# Reshaping a minibinder against a Halobacteriales polyketide cyclase

The binder covers a largely hydrophobic surface on its target, a Halobacteriales protein of the polyketide cyclase / dehydrase and lipid transport family. Two proline-containing loops and a helix form most of this surface, with several charged side chains among the nonpolar ones.

Target sequence: MRTVEVSRFVAAPPAAVGNAVTAESLVAFEGTFSVRDVEEREGEWLVAASARGLDASFRVTETDAGWRVEQAGGAGPFETLTTEVSWRAENEGARVTATSTVSLGLPIAAVTDRIAAWKRRGELERFLDALADAV

The starting design is a four-helix minibinder of 87 residues: DEEDEEEEELEKEFLKFALENLEDIEDGNEEAIRKLVKLVIRLYRKSGEPPNMENFAQFIEFLRFFIREGGRDEIIRILEEELEEMQ

The two are predicted to dock like this:
Amino acid sequence: MRTVEVSRFVAAPPAAVGNAVTAESLVAFEGTFSVRDVEEREGEWLVAASARGLDASFRVTETDAGWRVEQAGGAGPFETLTTEVSWRAENEGARVTATSTVSLGLPIAAVTDRIAAWKRRGELERFLDALADAV
Amino acid sequence: DEEDEEEEELEKEFLKFALENLEDIEDGNEEAIRKLVKLVIRLYRKSGEPPNMENFAQFIEFLRFFIREGGRDEIIRILEEELEEMQ
């Protein structure tokens, strides 16, 4: 199991960040999956997404500090994939932090989880870049 | 422990094979994929973990996708570093 964390200053108020971070953008801004459907039920969002013939679904919930995204099932090699996004006021903008925990549950986890963590880091960087562009 | 040493040697065998055959794995070469599958089955049996061959197959497709998106050098670096640490 490995955890990666990326943060970035965004030159927009925290309220603007909060408006731009949605169940759809949390998945789409990473740049790996295209969102096909978003369904809300009882305080959570179910996001259906796909990439090059791979289907995935994600459970998205609000947290006190932002959002939590978990792989809910479907395609993907992950035994565990959890992402938390939060932000706070910083100067005239906001500091946005994305943290992801990943495990593939493979018998060579030292290597396979490390490859997955490296990919997650790139995805989180793309998410933060897209967020900064959207505000 | 002799069983721990055998597992570590099998892990090295898997990593060396992956590193040496990365192009064939990227291309979906059936012989290379079959050998990876045999190695991972032996790893599951040695570790005593429940086999998850669906996750392993998805990992292989994920690895192939990642190599094609420009991640080859990082995968090579990770494999080489892990093999060095196991020496």
């Amino acid at each position: 199991m490995r955890t990666v964390e990326v943060s970035r200053f965004v030159a927009a108020p925290p309220a603007a960040v909060g408006n731009a971070v949605t169940a759809e953008s949390l998945v789409a801004f990473e740049g790996t999956f295209s969102v096909r459907d978003v369904e809300e039920r009882e305080g959570e969002w179910l996001v259906a997404a796909s990439a090059r013939g791979l289907d995935a679904s994600f459970r998205v919930t609000e947290t006190d500090a932002g959002w939590r995204v978990e792989q809910a099932g479907g395609a993907g090699p992950f035994e565990t994939l959890t992402t938390e996004v939060s932000w706070r006021a910083e100067n005239e903008g906001a500091r946005v932090t994305a943290t992801s925990t990943v495990s593939l549950g493979l018998p060579i986890a030292a290597v396979t989880d490390r490859i997955a963590a490296w990919k997650r880091r790139g995805e989180l960087e793309r998410f933060l870049d897209a967020l900064a562009d959207a505000v | 422990d002799e069983e721990d040493e055998e597992e570590e040697e099998l892990e090295k065998e898997f990593l060396k094979f992956a590193l040496e055959n990365l192009e064939d794995i990227e291309d979906g070469n059936e012989e290379a994929i079959r050998k990876l599958v045999k190695l991972v089955i032996r790893l599951y049996r040695k570790s005593g973990e429940p086999p998850n061959m669906e996750n392993f197959a998805q990992f292989i497709e994920f690895l192939r996708f990642f190599i094609r998106e420009g991640g080859r050098d990082e995968i090579i670096r990770i494999l080489e570093e892990e093999l060095e640490e196991m020496q």

All structures and binding outcomes here are computed predictions, not measurements. Each variant is built on the working design, the best so far, and compared with it. Replacements always refer to the binder.

## 1. L43M, F62Q, E82I

Binder Leu43 rests against target Pro107 and Ile108, and Phe62 against target Pro77, Ala116 and Lys119. Glu82 touches target Val111 and forms a salt bridge with Arg114.

If these replacements are introduced, the predicted verdict is severe impairment, and they are dropped. No reliable complex emerges. Polar glutamine may suit the nonpolar contacts of position 62 poorly, though its effect is not isolated.

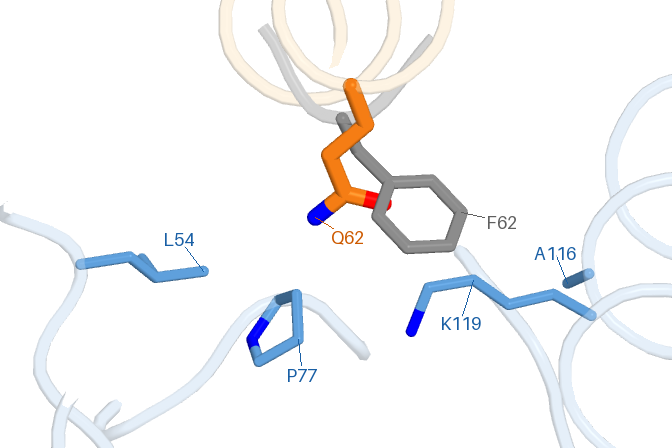
F62Q, with the old side chain gray, the new one orange, and target Leu54, Pro77, Ala116 and Lys119 blue. Each close-up shows one of several predicted models, with close polar atoms joined by dashes; the text goes by what most predictions agree on, which may be fewer bonds.

## 2. F66Y, E74Q, I78L

These positions face the target helix: Phe66 touches its Ile115, Trp118 and Lys119, Glu74 hydrogen-bonds to its Trp118, and Ile78 meets its Arg114 and Ile115.

Predicted engagement wanes, so the working design stays. Tyr66 only grazes target Trp118 and Lys119, while Gln74 touches Trp118 without the hydrogen bond. These losses may outweigh the contact that Leu78 gains with the same tryptophan.

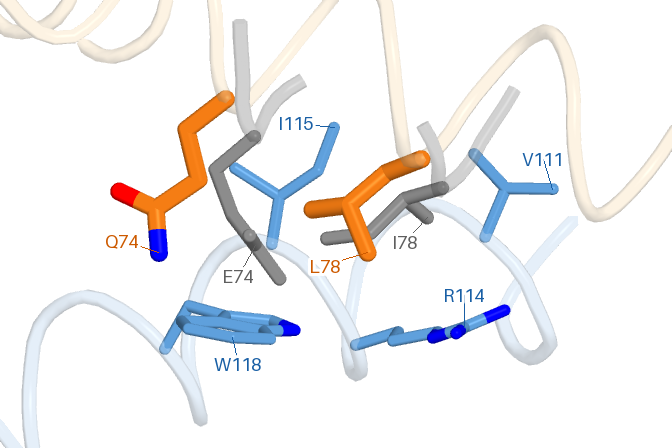
I78L and E74Q beside target Val111, Arg114, Ile115 and Trp118.

## 3. E11Y, N55I, F59S

Binder Glu11 touches target Ile108. Asn55 meets target Pro77 and hydrogen-bonds to the Leu104 backbone, while Phe59 lies among target Pro77, Leu104, Leu106 and Thr112.

The change seems to hurt modelled binding badly and is discarded. The binder cannot be placed with confidence. Plausibly, serine leaves a hydrophobic gap, and isoleucine cannot supply asparagine's side-chain hydrogen bond.

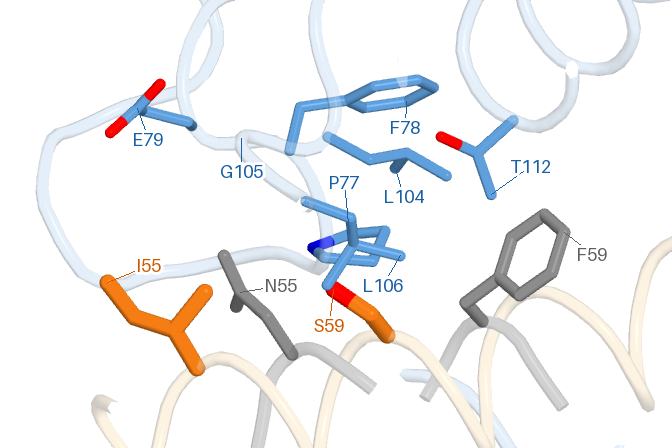
F59S and N55I near target Pro77, Leu104, Leu106 and Thr112.

## 4. F56R, F66V, E69Y

On binder helix 3, Phe56 touches target Leu106, Phe66 covers target Ile115, Trp118 and Lys119, and Glu69 pairs with target Arg52.

This variant is predicted to stick far less well than the working design, which stands. Its position on the target is uncertain. Removing two aromatic contacts and a salt bridge together may cost too much.

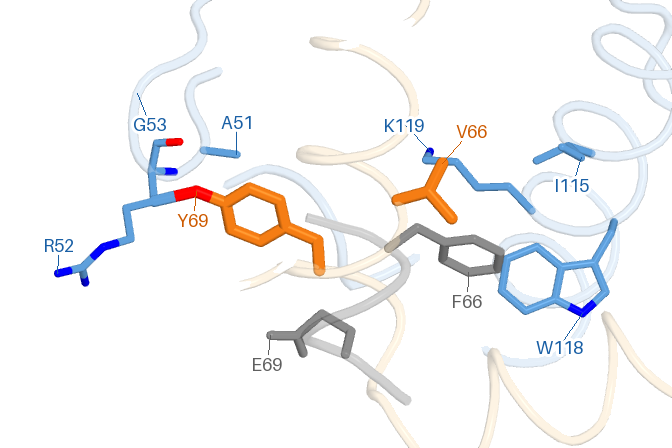
F66V and E69Y with target Arg52, Ile115, Trp118 and Lys119.

## 5. Y44L, F65Y, R77K

Binder Tyr44, on helix 2, leans on target Pro107. Phe65 lies against target Arg52, and Arg77 sits near the like charge of target Arg114.

Applied to the working design, the set strongly disfavors predicted binding and is not kept. There is no dependable structure to explain why, although leucine gives up an aromatic ring, generally a good partner for proline.

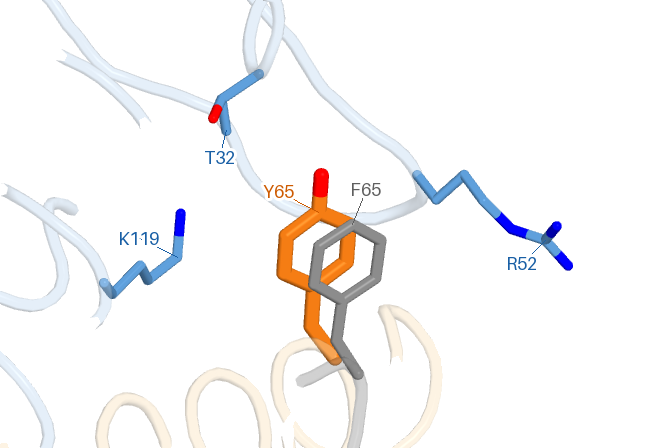
F65Y near target Thr32, Arg52 and Lys119.

## 6. F59L, F66R, E69K

Binder Phe59 contacts both proline-containing loops of the target, Phe66 lies along the target helix, and Glu69 bridges to target Arg52.

With these replacements, the computed verdict is heavy impairment, and the working design remains. No credible bound arrangement appears. Repulsion is a likely contributor, since the new positive charges would face target Lys119 and Arg52.

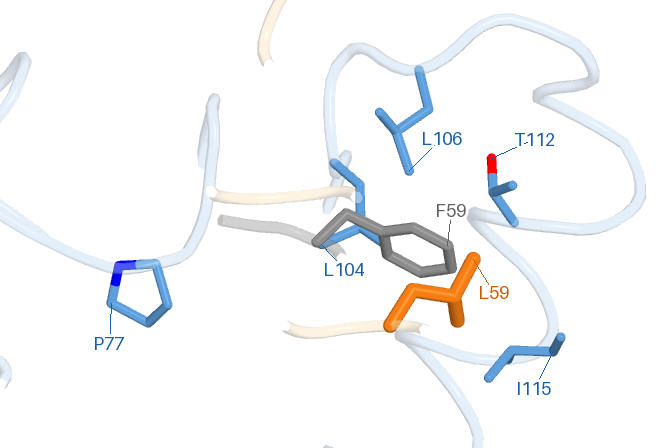
F59L among target Pro77, Leu104, Leu106, Thr112 and Ile115.

## 7. Q58M, G71L, R77E

Binder Gln58 touches target Pro77 and hydrogen-bonds to the Gly76 backbone. On helix 4, Gly71 has no lasting target contact, and Arg77 lies near target Arg114.

Modelled engagement falls sharply, and the variant is set aside. The complex is too uncertain to interpret. The missing hydrogen bond or crowding at the former glycine could outweigh any relief of charge repulsion.

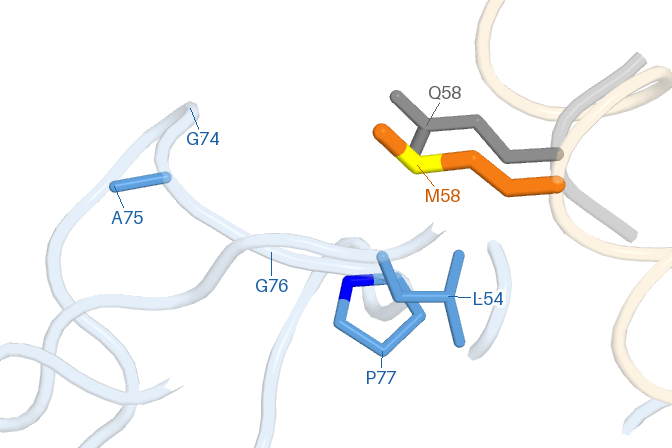
Q58M beside target Leu54, Ala75, Gly76 and Pro77.

## 8. F66L, E74V

Binder Phe66 and Glu74 share target Trp118. The phenylalanine also reaches target Ile115 and Lys119, while the glutamate hydrogen-bonds to the tryptophan.

The change seems to help predicted binding, and both replacements enter the working design. Leu66 retains target Trp118 and Lys119, and Val74 rests on Trp118. Binder Phe62 gains target Phe78, and binder Arg77 no longer sits close to target Arg114. Compact aliphatic groups may fit around the indole well enough to offset the lost hydrogen bond, but neither can be credited alone.

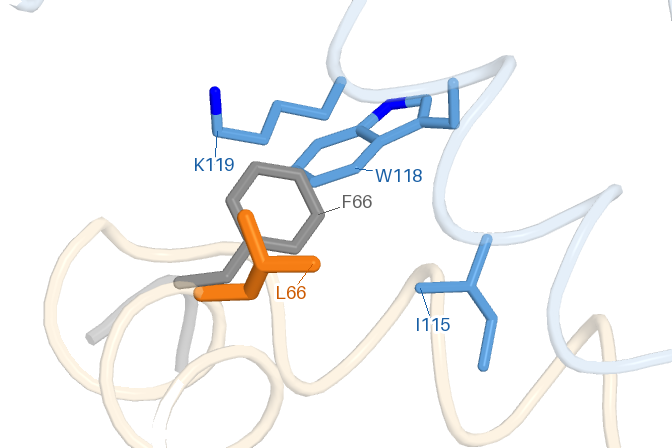
F66L against target Ile115, Trp118 and Lys119.

## 9. Y44F, N55A, E82Y

Binder Tyr44 touches target Pro107, Asn55 touches target Pro77, and Glu82 meets target Val111 while pairing with Arg114.

This binder is expected to hold much more weakly than the working design and is dropped. Phe44 keeps its proline contact and Tyr82 spreads over target Ile108, Ala110 and Val111, but Ala55 merely brushes target Leu106. The salt bridges from binder positions 69 and 82 vanish, and helix 3 loses contacts with target Gly76 and Pro77, suggesting that it is less well seated.

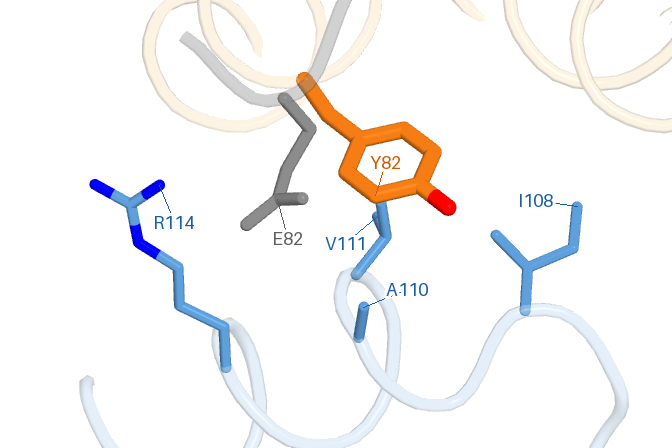
E82Y with target Ile108, Ala110, Val111 and Arg114.

## 10. E49R, F56I

Glu49, in a binder loop, has no consistent target partner, while Phe56 touches target Leu106.

Applied to the working design, the pair is roughly neutral for predicted binding and is not adopted. Arg49 hydrogen-bonds to the backbone of target Gly105, whereas Ile56 loses steady contact. Binder Tyr44 and Phe62 pick up target Leu106 and Leu104, respectively. Gains and losses may cancel.

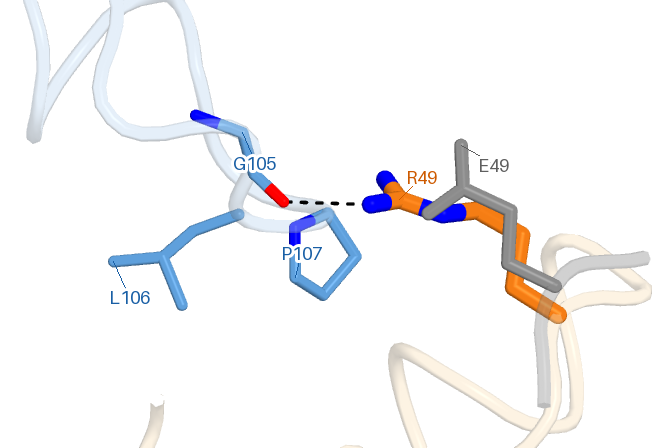
E49R near target Gly105, Leu106 and Pro107.

## 11. E49R, E54K, E82Q

Binder Glu49 and Glu54 make no steady contact, while Glu82 touches target Val111 and pairs with Arg114.

If all three glutamates are replaced, the predicted verdict is little change, so the working design stays. Arg49 again bonds to target Gly105, Lys54 finds no partner, and Gln82 keeps only target Val111. Binder Glu69 also loses target Arg52. The new hydrogen bond may offset the lost salt bridges, or these may contribute little.

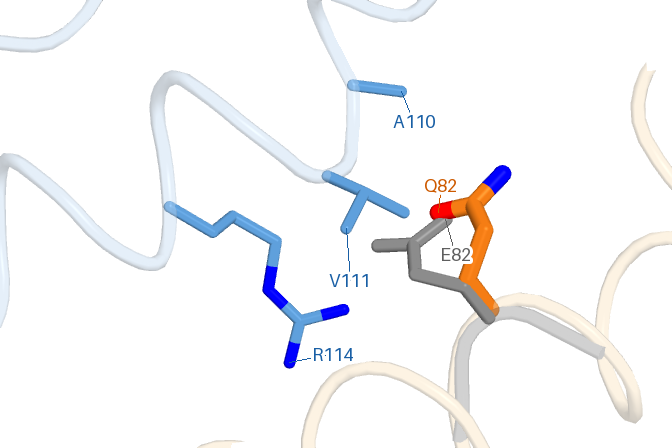
E82Q beside target Ala110, Val111 and Arg114.

## 12. F62Y, L79H, E81D

Binder Phe62 sits among target Pro77, Phe78, Ala116 and Lys119. On helix 4, Leu79 skims target Val111, and Glu81 pairs with target Arg114.

Computed engagement drops steeply, and nothing is carried forward. No trustworthy placement is found. Tyrosine's hydroxyl and histidine's polar ring may be costly in nonpolar surroundings.

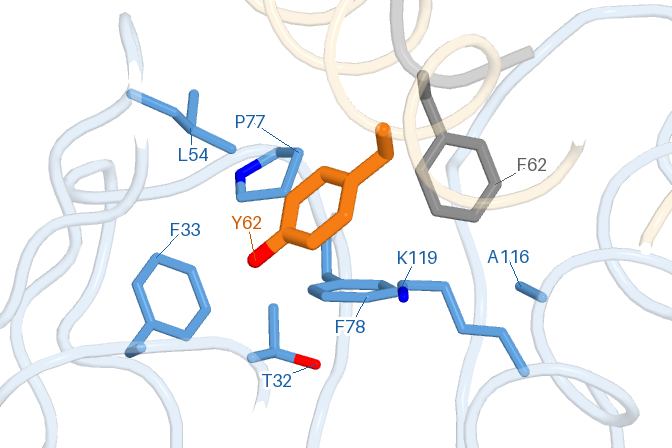
F62Y among target Phe33, Leu54, Pro77, Phe78, Ala116 and Lys119.

## 13. E11Y, L15E, L66M

On binder helix 1, Glu11 lightly contacts target Pro107 and Ile108, and Leu15 rests on target Val111. Leu66 meets target Trp118 and Lys119.

The change appears to hurt predicted binding greatly and is rejected. The bound geometry is unresolved. A carboxylate facing a valine is one plausible cause, though the other replacements may share the blame.

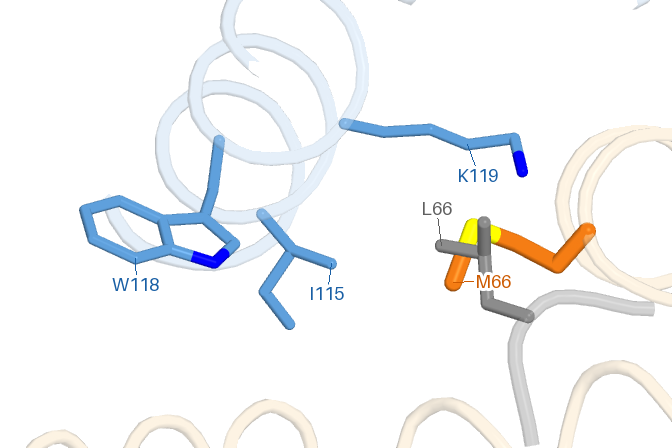
L66M next to target Ile115, Trp118 and Lys119.

## 14. L15W, L63H, E82D

Binder Leu15 and Glu82 both touch target Val111, with Glu82 also bridging to target Arg114. Leu63 just reaches target Ile115.

This variant is predicted to stick far worse than the working design, which is retained. It settles into no convincing complex. Bulky tryptophan and polar histidine might disturb the interface or the packing of the binder's own helices.

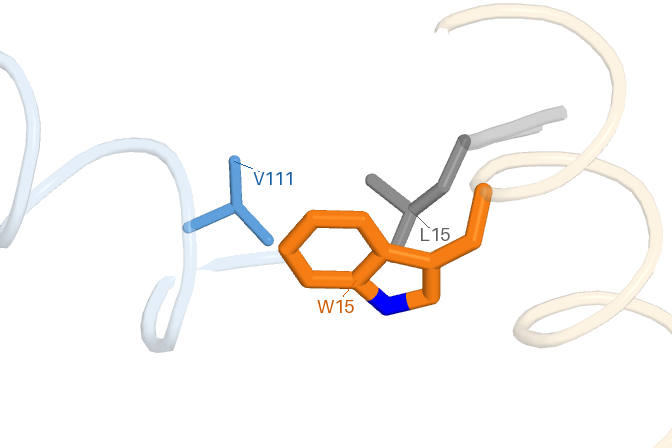
L15W near target Val111, with the variant superimposed on the earlier design's pose.

## 15. G71D, E81D

On binder helix 4, Gly71 makes glancing contact with target Trp118, and Glu81 pairs with target Arg114.

In the working design, these replacements strongly disfavor modelled binding and are left out. Yet Asp71 touches target Trp118, Asp81 keeps the salt bridge, and binder Glu82 gains target Ala110. Binder Phe59 loses target Pro77, but the contacts do not account for so large a decline.

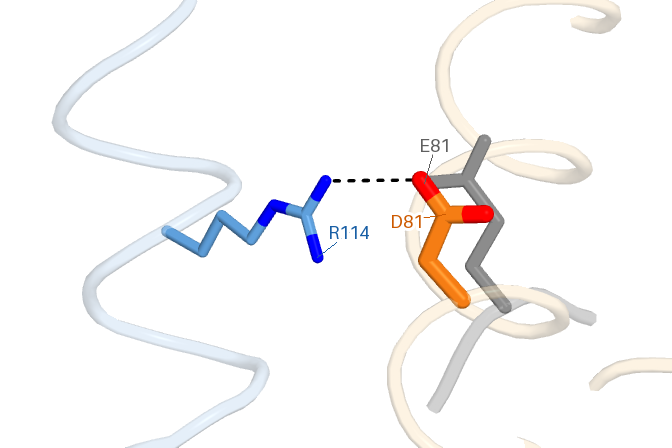
E81D facing target Arg114.

## 16. E49R, F62I, F65D

Binder Glu49 lacks a steady partner, Phe62 touches target Pro77, Phe78, Ala116 and Lys119, and Phe65 lies against target Arg52.

With these replacements, the predicted verdict is improvement, and the variant becomes the working design. Arg49 pairs with target Glu79, bonds to the Gly105 backbone and touches Pro107. Ile62 meets target Leu104, Ala116 and Lys119, while Asp65 forms salt bridges with target Arg52 and Lys119.

Helix 3 gives up some packing on target Gly76 and Pro77, but its Asn55 now bonds to the Pro77 backbone and its Gln58 reaches target Leu54. Better charge matching probably contributes. E49R also appears in variants with neutral outcomes, so any benefit from it may depend on its companions.

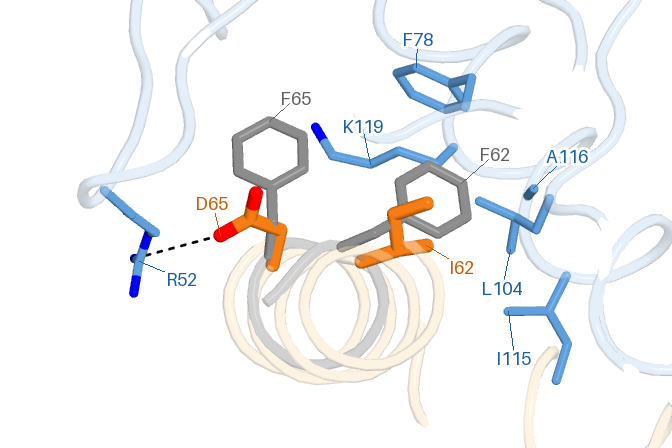
F62I and F65D with target Arg52, Leu104, Ala116 and Lys119, the old binder superimposed on the new pose.

## 17. E54K, Q58L, E61I

In the working design, binder Glu54 now touches target Gly76 and Pro77. Gln58 lies among target Leu54, Pro77, Phe78 and Leu104, and Glu61 pairs with target Arg52.

Predicted engagement intensifies, and all three replacements are kept. Leu58 has the same neighbors as the glutamine, binder Lys54 adds target Leu54, and Ile61 trades the salt bridge for packing against target Arg52 and Leu54. Leucine, isoleucine and lysine's hydrocarbon stem probably suit this nonpolar patch better, although their separate effects are unknown.

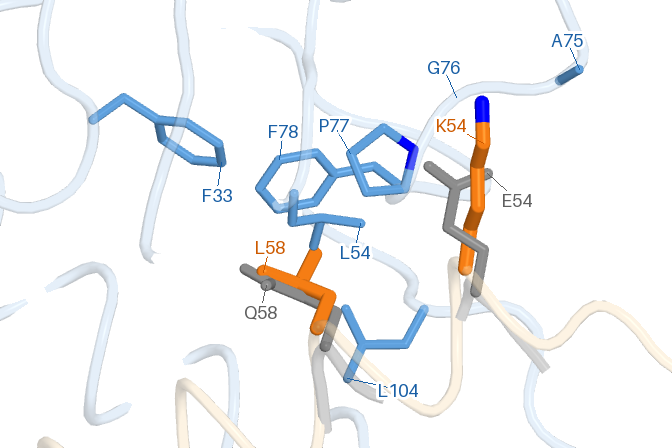
Q58L and E54K among target Leu54, Gly76, Pro77, Phe78 and Leu104.

## What this target wants from a binder

The best design carries E49R, E54K, Q58L, E61I, F62I, F65D, F66L and E74V. It is predicted to bind far better than the starting design, with a confidently modelled interface.

Final sequence: DEEDEEEEELEKEFLKFALENLEDIEDGNEEAIRKLVKLVIRLYRKSGRPPNMKNFALFIIILRDLIREGGRDVIIRILEEELEEMQ

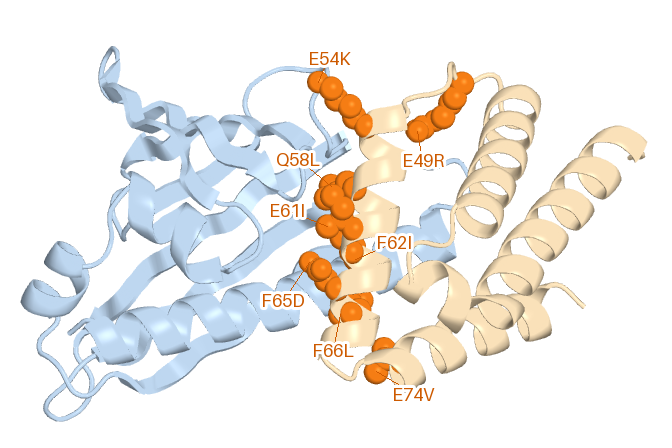
The final complex, with the target pale blue, the binder pale orange, and side chains that differ from the start as orange spheres.

The predictions favor a hydrophobic face on binder helix 3, where Leu58, Phe59, Ile61 and Ile62 cover the target from Leu54 and Pro77 across Leu104 to Ala116. Aliphatic side chains at binder positions 66 and 74 suit target Trp118. Binder Phe14, Leu15, Val40, Leu43 and Tyr44 supply nonpolar contacts around target Pro107, Ile108 and Val111.

Around this core, they favor matched polar partners: binder Arg49 for target Glu79, Asp65 for target Arg52 and Lys119, Glu69 for target Lys119 and Arg126, Glu81 for target Arg114, and Asn55 for the target's loop backbone.

They disfavor combinations that put polar groups at binder positions 15, 59, 62 or 63, remove the amide of Asn55, or point positive charges at target Arg52 and Lys119. Because every variant combines replacements, these preferences are firmer for the sets than for any single residue.